A binder that meets an exposed β-strand has two chemical problems to solve at once. Its backbone must supply hydrogen bonds that water would otherwise provide, and its side chains must suit the mix of greasy and charged groups around the strand. That was the task for a 71-residue minibinder against an S24 family peptidase from Bacteroidota. All structures and binding outcomes here were computed, and none was measured.

Target sequence: MTSLDVNPDWLLTGRGNMEKEPDQQQAGIQVQEKFPLKTDNLVDLQRIPLYNLEATAGLVSLFNDVDAIPISYISLPDLPACDGAVYVRGDSMYPLLKSGDIVLYKQVHDMQYGIFWGEMYLISANVDGDEFVTIKYIHKSERENCVKLVSHNQHHEPKDIPISMIRALALVKASVRYNTIR

Starting binder: MELVQIGEVIYFGPDSPPGPGGIYKVIVLIYAIKEEDGKKYYYYIKDIYRLNPDTDEFEYIERKEEIIIIN

Structure prediction before any mutation:
Amino acid sequence: MTSLDVNPDWLLTGRGNMEKEPDQQQAGIQVQEKFPLKTDNLVDLQRIPLYNLEATAGLVSLFNDVDAIPISYISLPDLPACDGAVYVRGDSMYPLLKSGDIVLYKQVHDMQYGIFWGEMYLISANVDGDEFVTIKYIHKSERENCVKLVSHNQHHEPKDIPISMIRALALVKASVRYNTIR
Amino acid sequence: MELVQIGEVIYFGPDSPPGPGGIYKVIVLIYAIKEEDGKKYYYYIKDIYRLNPDTDEFEYIERKEEIIIIN
């Protein structure tokens, strides 16, 4: 049976030092074996791959790469099915999401009818042949065949774009922010 | 006992686990880690908040305790 590595997150590392005083949390040593959660509830524990999007040719390439190699895996109990995770870059969703946070996503394949209005999405748009990757709320647009991209950051203006500009789309299900402690 | 905050999770979407109809933040704190018979027991406290869209601030909802066991 193959042990699966997990990202060194707060769930898998540590010692009995919480009763007393964690003089350090080791950061370089992680428990290799990973493992089903057997708690007081039934947990269908996913292992969600974390990818380094910046080391790929972009989000479209990542979504189409059956051989993509994750940097690590993330497990969250109670989370509905996800396809992957990437780091947040930029400040479009500040202060709700900060650069360096991890977002967990589920791909959307039907861009005409698969959008939940007002929800948060990871988006790749084609702008004059270049890929622009961002995280936005998607709202209905008053313009035909368009959607409205809305930032959480109040300093960003909403923008209508044609749906045809969206080349990859994923619903953001969760974000994770690890604290560096001691 | 000292609580150590180790991270936070924000849940989005129509099927958010803490509850429907909102954006929820869960701050996770560990208060004990025990090891017995090759198993690790992680004792967590989760502080749950819901985003108030009018103020853009997270408001406290409740605290839960959980134990997660890793082989």
């Amino acid at each position: 049976m193959t042990s699966l590595d997990v990202n060194p997150d707060w769930l898998l590392t540590g010692r009995g030092n919480m009763e007393k005083e964690p003089d350090q949390q080791q950061a370089g040593i992680q428990v290799q074996e990973k493992f089903p959660l057997k708690t007081d509830n039934l947990v269908d524990l996913q292992r969600i791959p974390l990818y380094n999007l910046e080391a790929t040719a972009g989000l479209v390439s990542l979504f189409n790469d059956v051989d993509a190699i994750p940097i690590s895996y993330i497990s969250l109990p109670d989370l509905p099915a996800c396809d992957g995770a990437v780091y947040v870059r930029g400040d479009s969703m500040y202060p709700l999401l900060k650069s360096g946070d991890i977002v967990l996503y589920k791909q959307v394949h039907d861009m005409q009818y698969g959008i939940f209005w007002g929800e948060m999405y990871l988006i790749s748009a084609n702008v004059d042949g270049d890929e622009f990757v961002t995280i936005k709320y998607i709202h209905k647009s008053e313009r035909e065949n368009c959607v409205k991209l809305v930032s959480h950051n109040q300093h960003h203006e909403p923008k209508d774009i044609p749906i045809s500009m969206i080349r990859a789309l994923a619903l953001v299900k969760a974000s994770v922010r690890y604290n560096t402690i001691r | 006992m000292e609580l150590v905050q180790i991270g936070e999770v924000i849940y989005f979407g129509p099927d958010s686990p803490p509850g429907p109809g909102g954006i929820y933040k869960v701050i996770v704190l560990i208060y004990a880690i025990k090891e017995e018979d090759g198993k690790k027991y992680y004792y967590y406290i989760k502080d749950i908040y819901r985003l108030n869209p009018d103020t853009d601030e997270f408001e406290y909802i409740e605290r839960k305790e959980e134990i997660i066991i890793i082989n």

In the starting model, the binder's first strand and the loop after it paired with the target's backbone from Lys173 to Asn179. Each variant was made from the best design so far, the template, and compared with it.

Y11E replaced a tyrosine in the binder's first strand that rested against the target's Leu79. The variant's affinity was estimated to be lower than the template's. The glutamate only grazed the target's Lys173 and Ala174, and the binder shifted, taking its Pro17 away from the target's Asp78. A charged side chain was probably a poor substitute for a ring beside leucine. Tyrosine stayed.

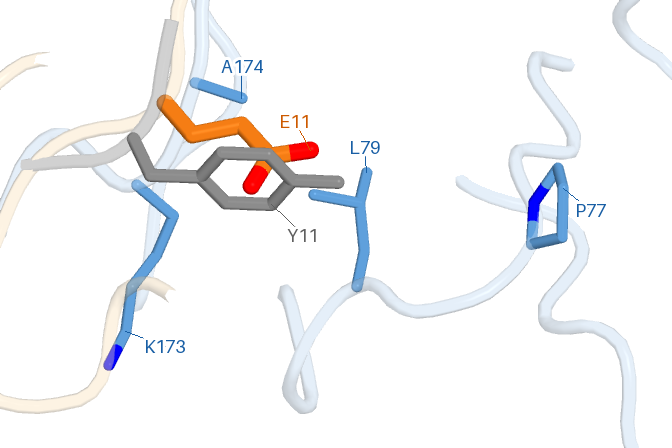
Y11E, with the old side chain in gray, the new one in orange, and the target's Pro77, Leu79, Lys173 and Ala174 in blue. These views use one predicted model apiece and draw its polar contacts as dashes; the description keeps to bonds found in a majority of the models.

Y44I changed a third-strand tyrosine that had no lasting contact with the target. The computed binding call was about the same as for the template, so the mutation was left behind. The pose moved, but isoleucine found no partner either, which may explain the indifference.

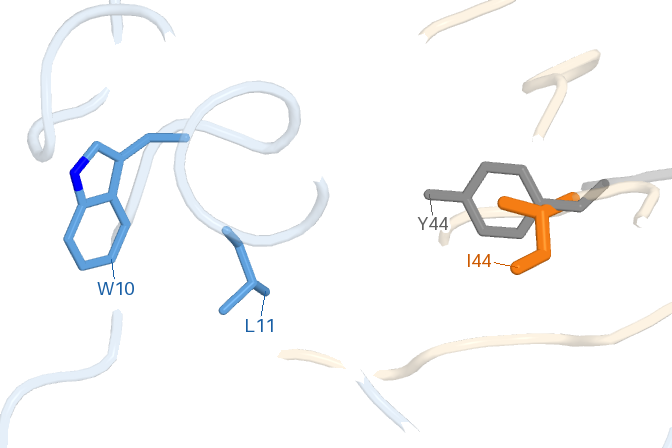
Y44I, shown with the target's Trp10 and Leu11.

The binder's Ser16, in the loop after the first strand, also had no steady hold on the target. Consider S16P, which was predicted to improve binding and became the template. Proline made no steady contact of its own, and in the shifted pose the binder's Asp15 left the target's Pro80. The contacts do not explain the gain, although proline restricts backbone rotation and may have steadied a useful loop shape.

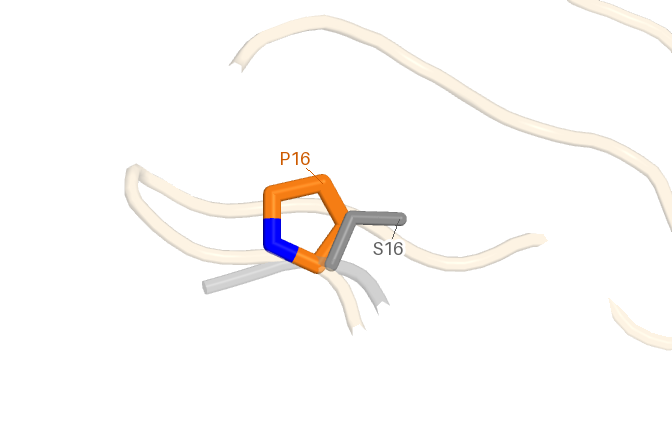
S16P, with no target residue close enough to be drawn.

E65R reversed the charge of a fourth-strand residue that brushed the target's Lys38 and Thr39. Estimated affinity stayed close to that of the template, which was retained. Arginine skimmed the target's Phe35, while the binder moved and its Val9 met the target's Val176. Neither charge seemed engaged enough to matter.

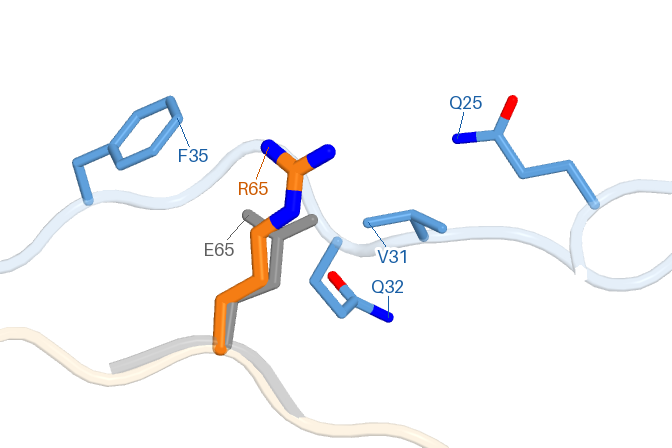
E65R, with the old binder laid onto the new pose and the target's Gln25, Val31, Gln32 and Phe35 drawn.

Y31G removed a second-strand ring that lightly touched the target's Ile29 and Gln30. The prediction came back essentially unchanged, and glycine was not kept. It had no persistent contact, while the binder's Tyr11 traded packing against the target's Ala174 for a hydrogen bond to the backbone of Asp78. The ring at position 31 apparently added little.

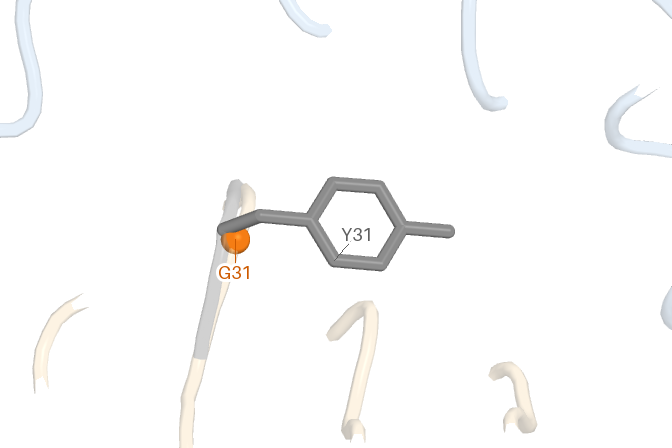
Y31G, with the old binder laid onto the new pose and no target residue near enough to draw.

The binder's Ile6, in the first strand, leaned on the target's Leu12 and paired backbone to backbone with Asn179. Putting an acid there, I6E, improved modelled binding and gave a new template. Glutamate preserved the backbone bond and added both packing and further hydrogen bonding with Asn179. As the pose adjusted, the binder's Gln5 settled against the target's Tyr178. A polar side chain probably suited this spot because it could engage asparagine in a way that a hydrocarbon cannot.

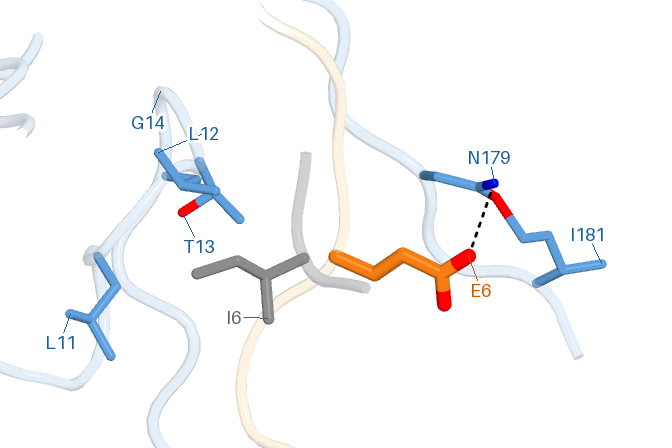
I6E, shown with the target's Leu11, Leu12, Asn179 and Ile181.

I30M altered a second-strand residue that just reached the target's Leu12. The variant's estimated affinity was similar to the template's, and isoleucine remained. Methionine made no steady contact in the shifted pose, suggesting that the original touch was dispensable.

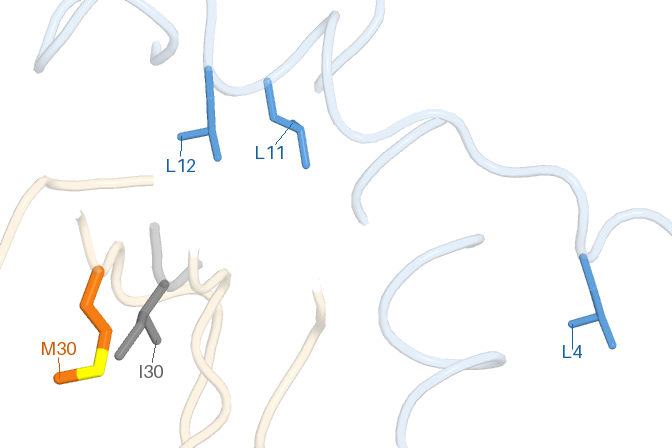
I30M, shown with the target's Leu4, Leu11 and Leu12.

Y31W returned to the binder's Tyr31, which in this template grazed the target's Gln26. The computed call was again level with the template, and tyrosine stayed. Tryptophan found no regular partner. Since neither removing nor enlarging the ring mattered much, this position probably lay outside the working interface.

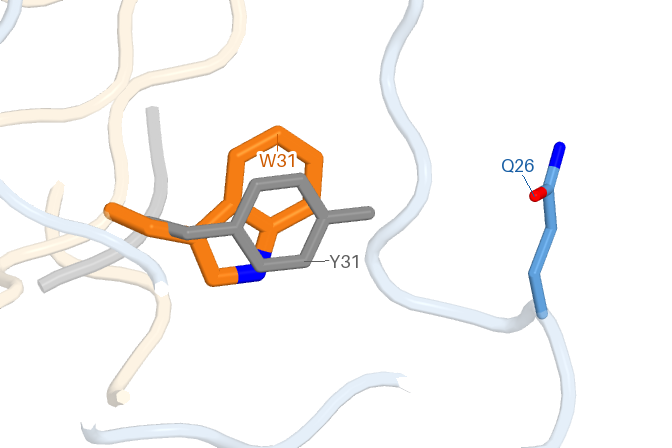
Y31W, shown with the target's Gln26.

Lys40, on the binder's third strand, had no consistent contact with the target. Take K40Y, which was predicted to leave binding much as it was and was not carried forward. Tyrosine brushed the target's Asp5 and Asn7, presumably burying too little of its ring to help.

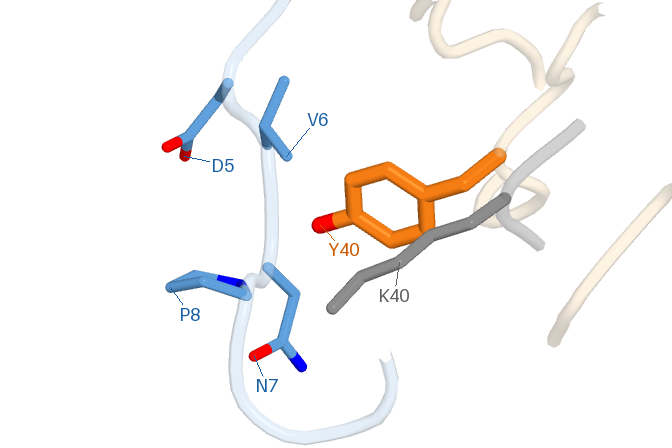
K40Y, shown with the target's Asp5, Val6, Asn7 and Pro8.

I33V trimmed a second-strand side chain that lay against the target's Phe35. Affinity was estimated to be near that of the template, which stood. Valine lost that contact, and the binder's Phe12 eased off the target's Ser175 as the pose changed. Neither contact appeared essential.

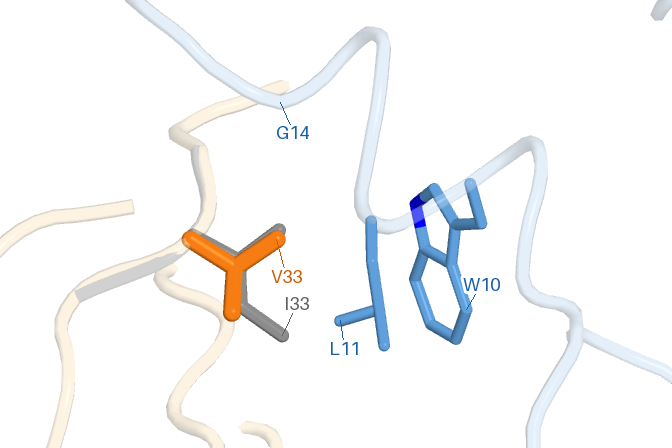
I33V, with the old binder laid onto the new pose and the target's Trp10, Leu11 and Gly14 drawn.

G13A added a methyl group to a binder loop glycine whose backbone hydrogen-bonded to the target's Glu119. Predicted binding was far weaker than the template's, so glycine stayed. The hydrogen bond disappeared, leaving alanine in glancing contact with Glu119, Leu171 and Val172, and the binder's Gln5 came off the target's Tyr178. The loop may have needed glycine's small size, or backbone angles that alanine disfavors, to present its backbone to the acid.

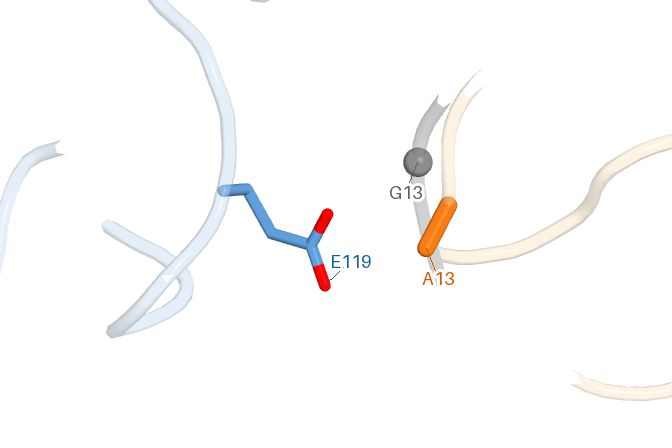
G13A, shown with the target's Glu119.

Near the end of the fourth strand, the binder's Ile69 sat against the target's Leu42. Removing its side chain with I69G had little effect on modelled binding, and the template was retained. Glycine only skimmed the target's Asn41, Leu42 and Val43, but the binder's Lys39 moved onto Leu42, perhaps making up for the loss.

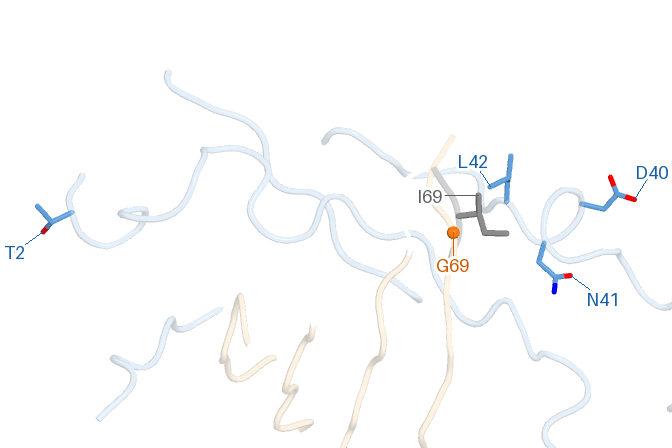
I69G, shown with the target's Thr2, Asp40, Asn41 and Leu42.

G7V gave a side chain to a first-strand glycine that made only faint contact with the target's Arg177, Tyr178 and Asn179. This variant's affinity was estimated to be higher, and it became the template. In the adjusted pose, valine nestled against the target's Leu76 and Tyr178. It likely covered hydrophobic surface that glycine had left open, and its β-branched shape may also have favored the extended backbone needed for strand pairing.

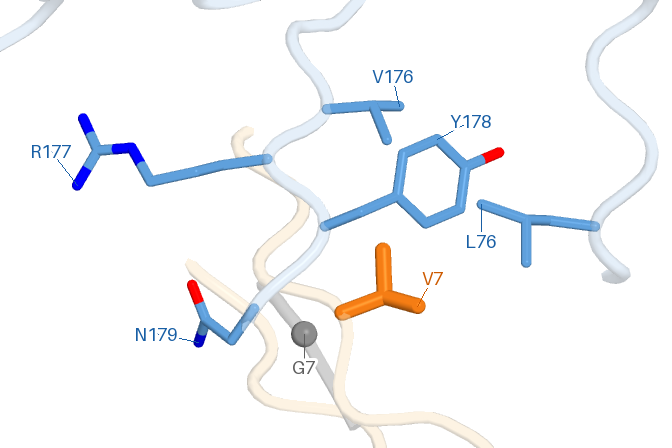
G7V, shown with the target's Leu76, Val176, Arg177, Tyr178 and Asn179.

E66H replaced a fourth-strand glutamate lying near another negative charge, the target's Asp78. The computed call was roughly unchanged, and glutamate remained. Histidine removed the like-charge pairing but formed no steady contact. The repulsion may have been mild, as it often is where water screens the charges.

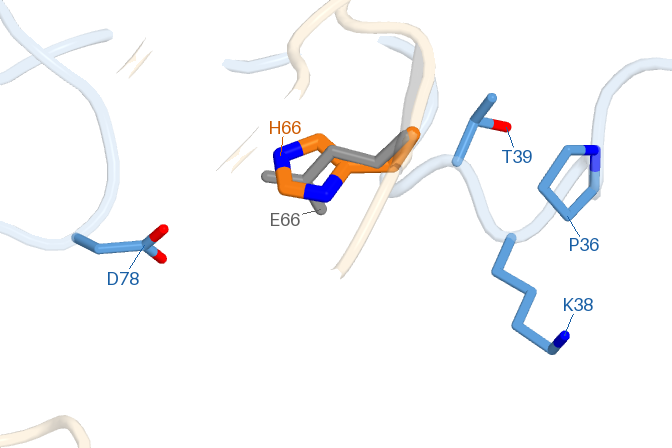
E66H, with the old binder laid onto the new pose and the target's Pro36, Lys38, Thr39 and Asp78 drawn.

The binder's Leu51, on the third strand, scarcely reached the target's His152. Consider L51Y, which was expected to leave binding about the same and was not adopted. Tyrosine touched the histidine just as lightly, while the binder's Ile10 and Ile23 slipped off the target's Leu96. The contacts do not show why that loss was tolerated.

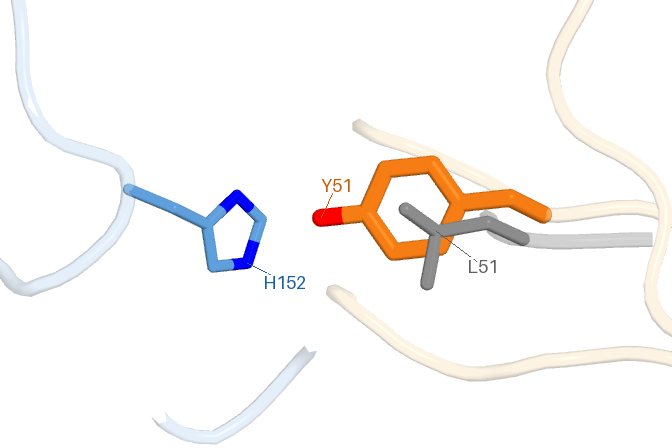
L51Y, shown with the target's His152.

E6D shortened the first-strand glutamate that hydrogen-bonded to and lay against the target's Asn179. Estimated affinity was close to the template's, so glutamate was kept. Aspartate reproduced the same interactions without moving the binder, suggesting that polar character mattered more here than exact length.

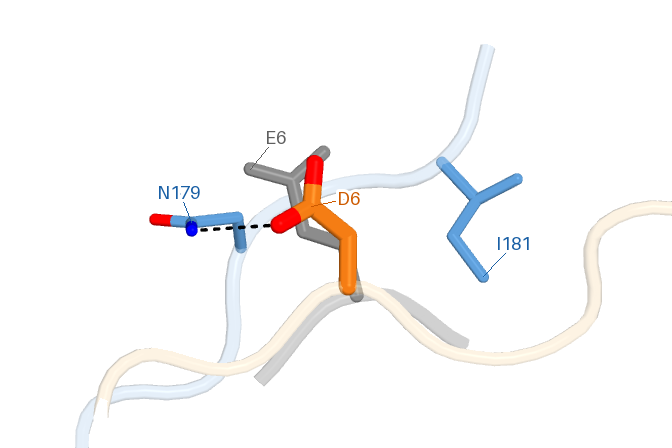
E6D, shown with the target's Asn179 and Ile181.

I33M revisited the binder's Ile33, which by now had no stable contact with the target. The prediction was about even with the template, and isoleucine stayed. Methionine found no partner either. Together with the valine result, this suggested that binding depended little on this side chain.

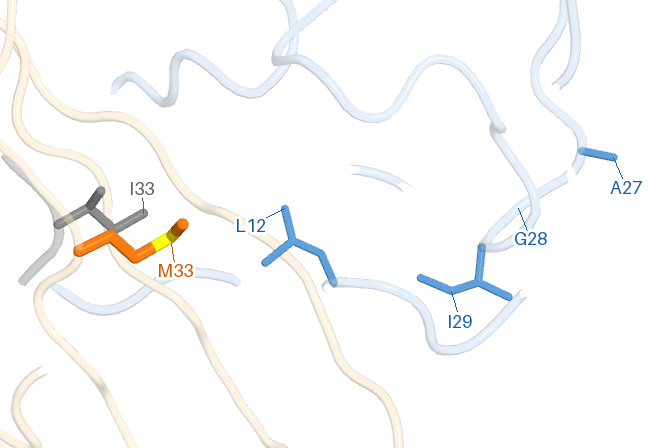
I33M, shown with the target's Leu12, Ala27, Gly28 and Ile29.

The best design overall carried S16P, I6E and G7V. It was predicted to bind far better than the starting binder, and its interface was modelled with confidence.

Final binder: MELVQEVEVIYFGPDPPPGPGGIYKVIVLIYAIKEEDGKKYYYYIKDIYRLNPDTDEFEYIERKEEIIIIN

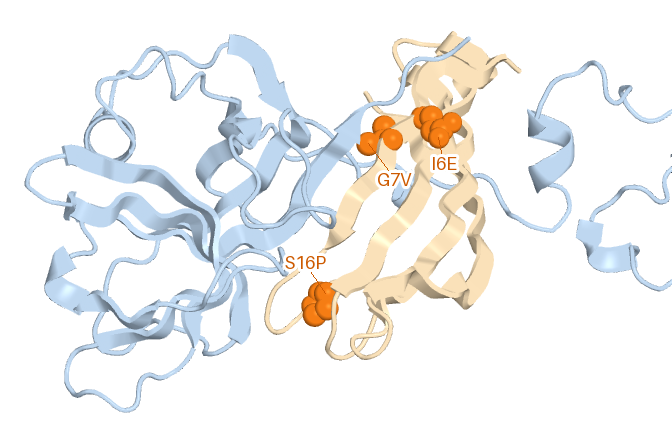
The final complex, with the target in pale blue, the binder in pale orange, and the side chains that differ from the start as orange spheres.

Above all, the predictions favored a binder that extended the target's sheet. Binder positions 6, 8, 10 and 12 paired their backbones with the target's Asn179, Arg177, Ser175 and Lys173, respectively. Along that strand, the favored side chains matched their neighbors: an acid of either length at 6 for Asn179, a compact hydrophobe such as valine at 7 for Leu76 and Tyr178, and tyrosine at 11, which ended up against the target's Pro80 and bonded to the backbone of Asp78. In the following loop, the predictions favored glycine at 13, by the target's Glu119, and proline at 16.

Other prominent contacts were never tested by mutation. The binder's Phe12 sat in a largely hydrophobic patch that included the target's Leu96, Leu97, Met120 and Val172, and the binder's Ile10, Ile23 and Phe58 also gathered around Leu96. Its Glu8 and Lys46 formed salt bridges with the target's Arg177 and Asp78. The fourth strand made a further attachment, with position 69 bonding to the backbones of the target's Asn41 and Val43, although that position's side chain had been dispensable in an earlier template.

The changes to avoid, by these predictions, were swapping the ring at 11 for an acid and, especially, adding even a methyl group at 13. Changing size or charge at peripheral positions such as 30, 31, 33, 40, 51, 65 and 66 made little difference. The predicted gains came from fitting the first strand to its neighbors and, probably, from keeping the adjoining loop in shape.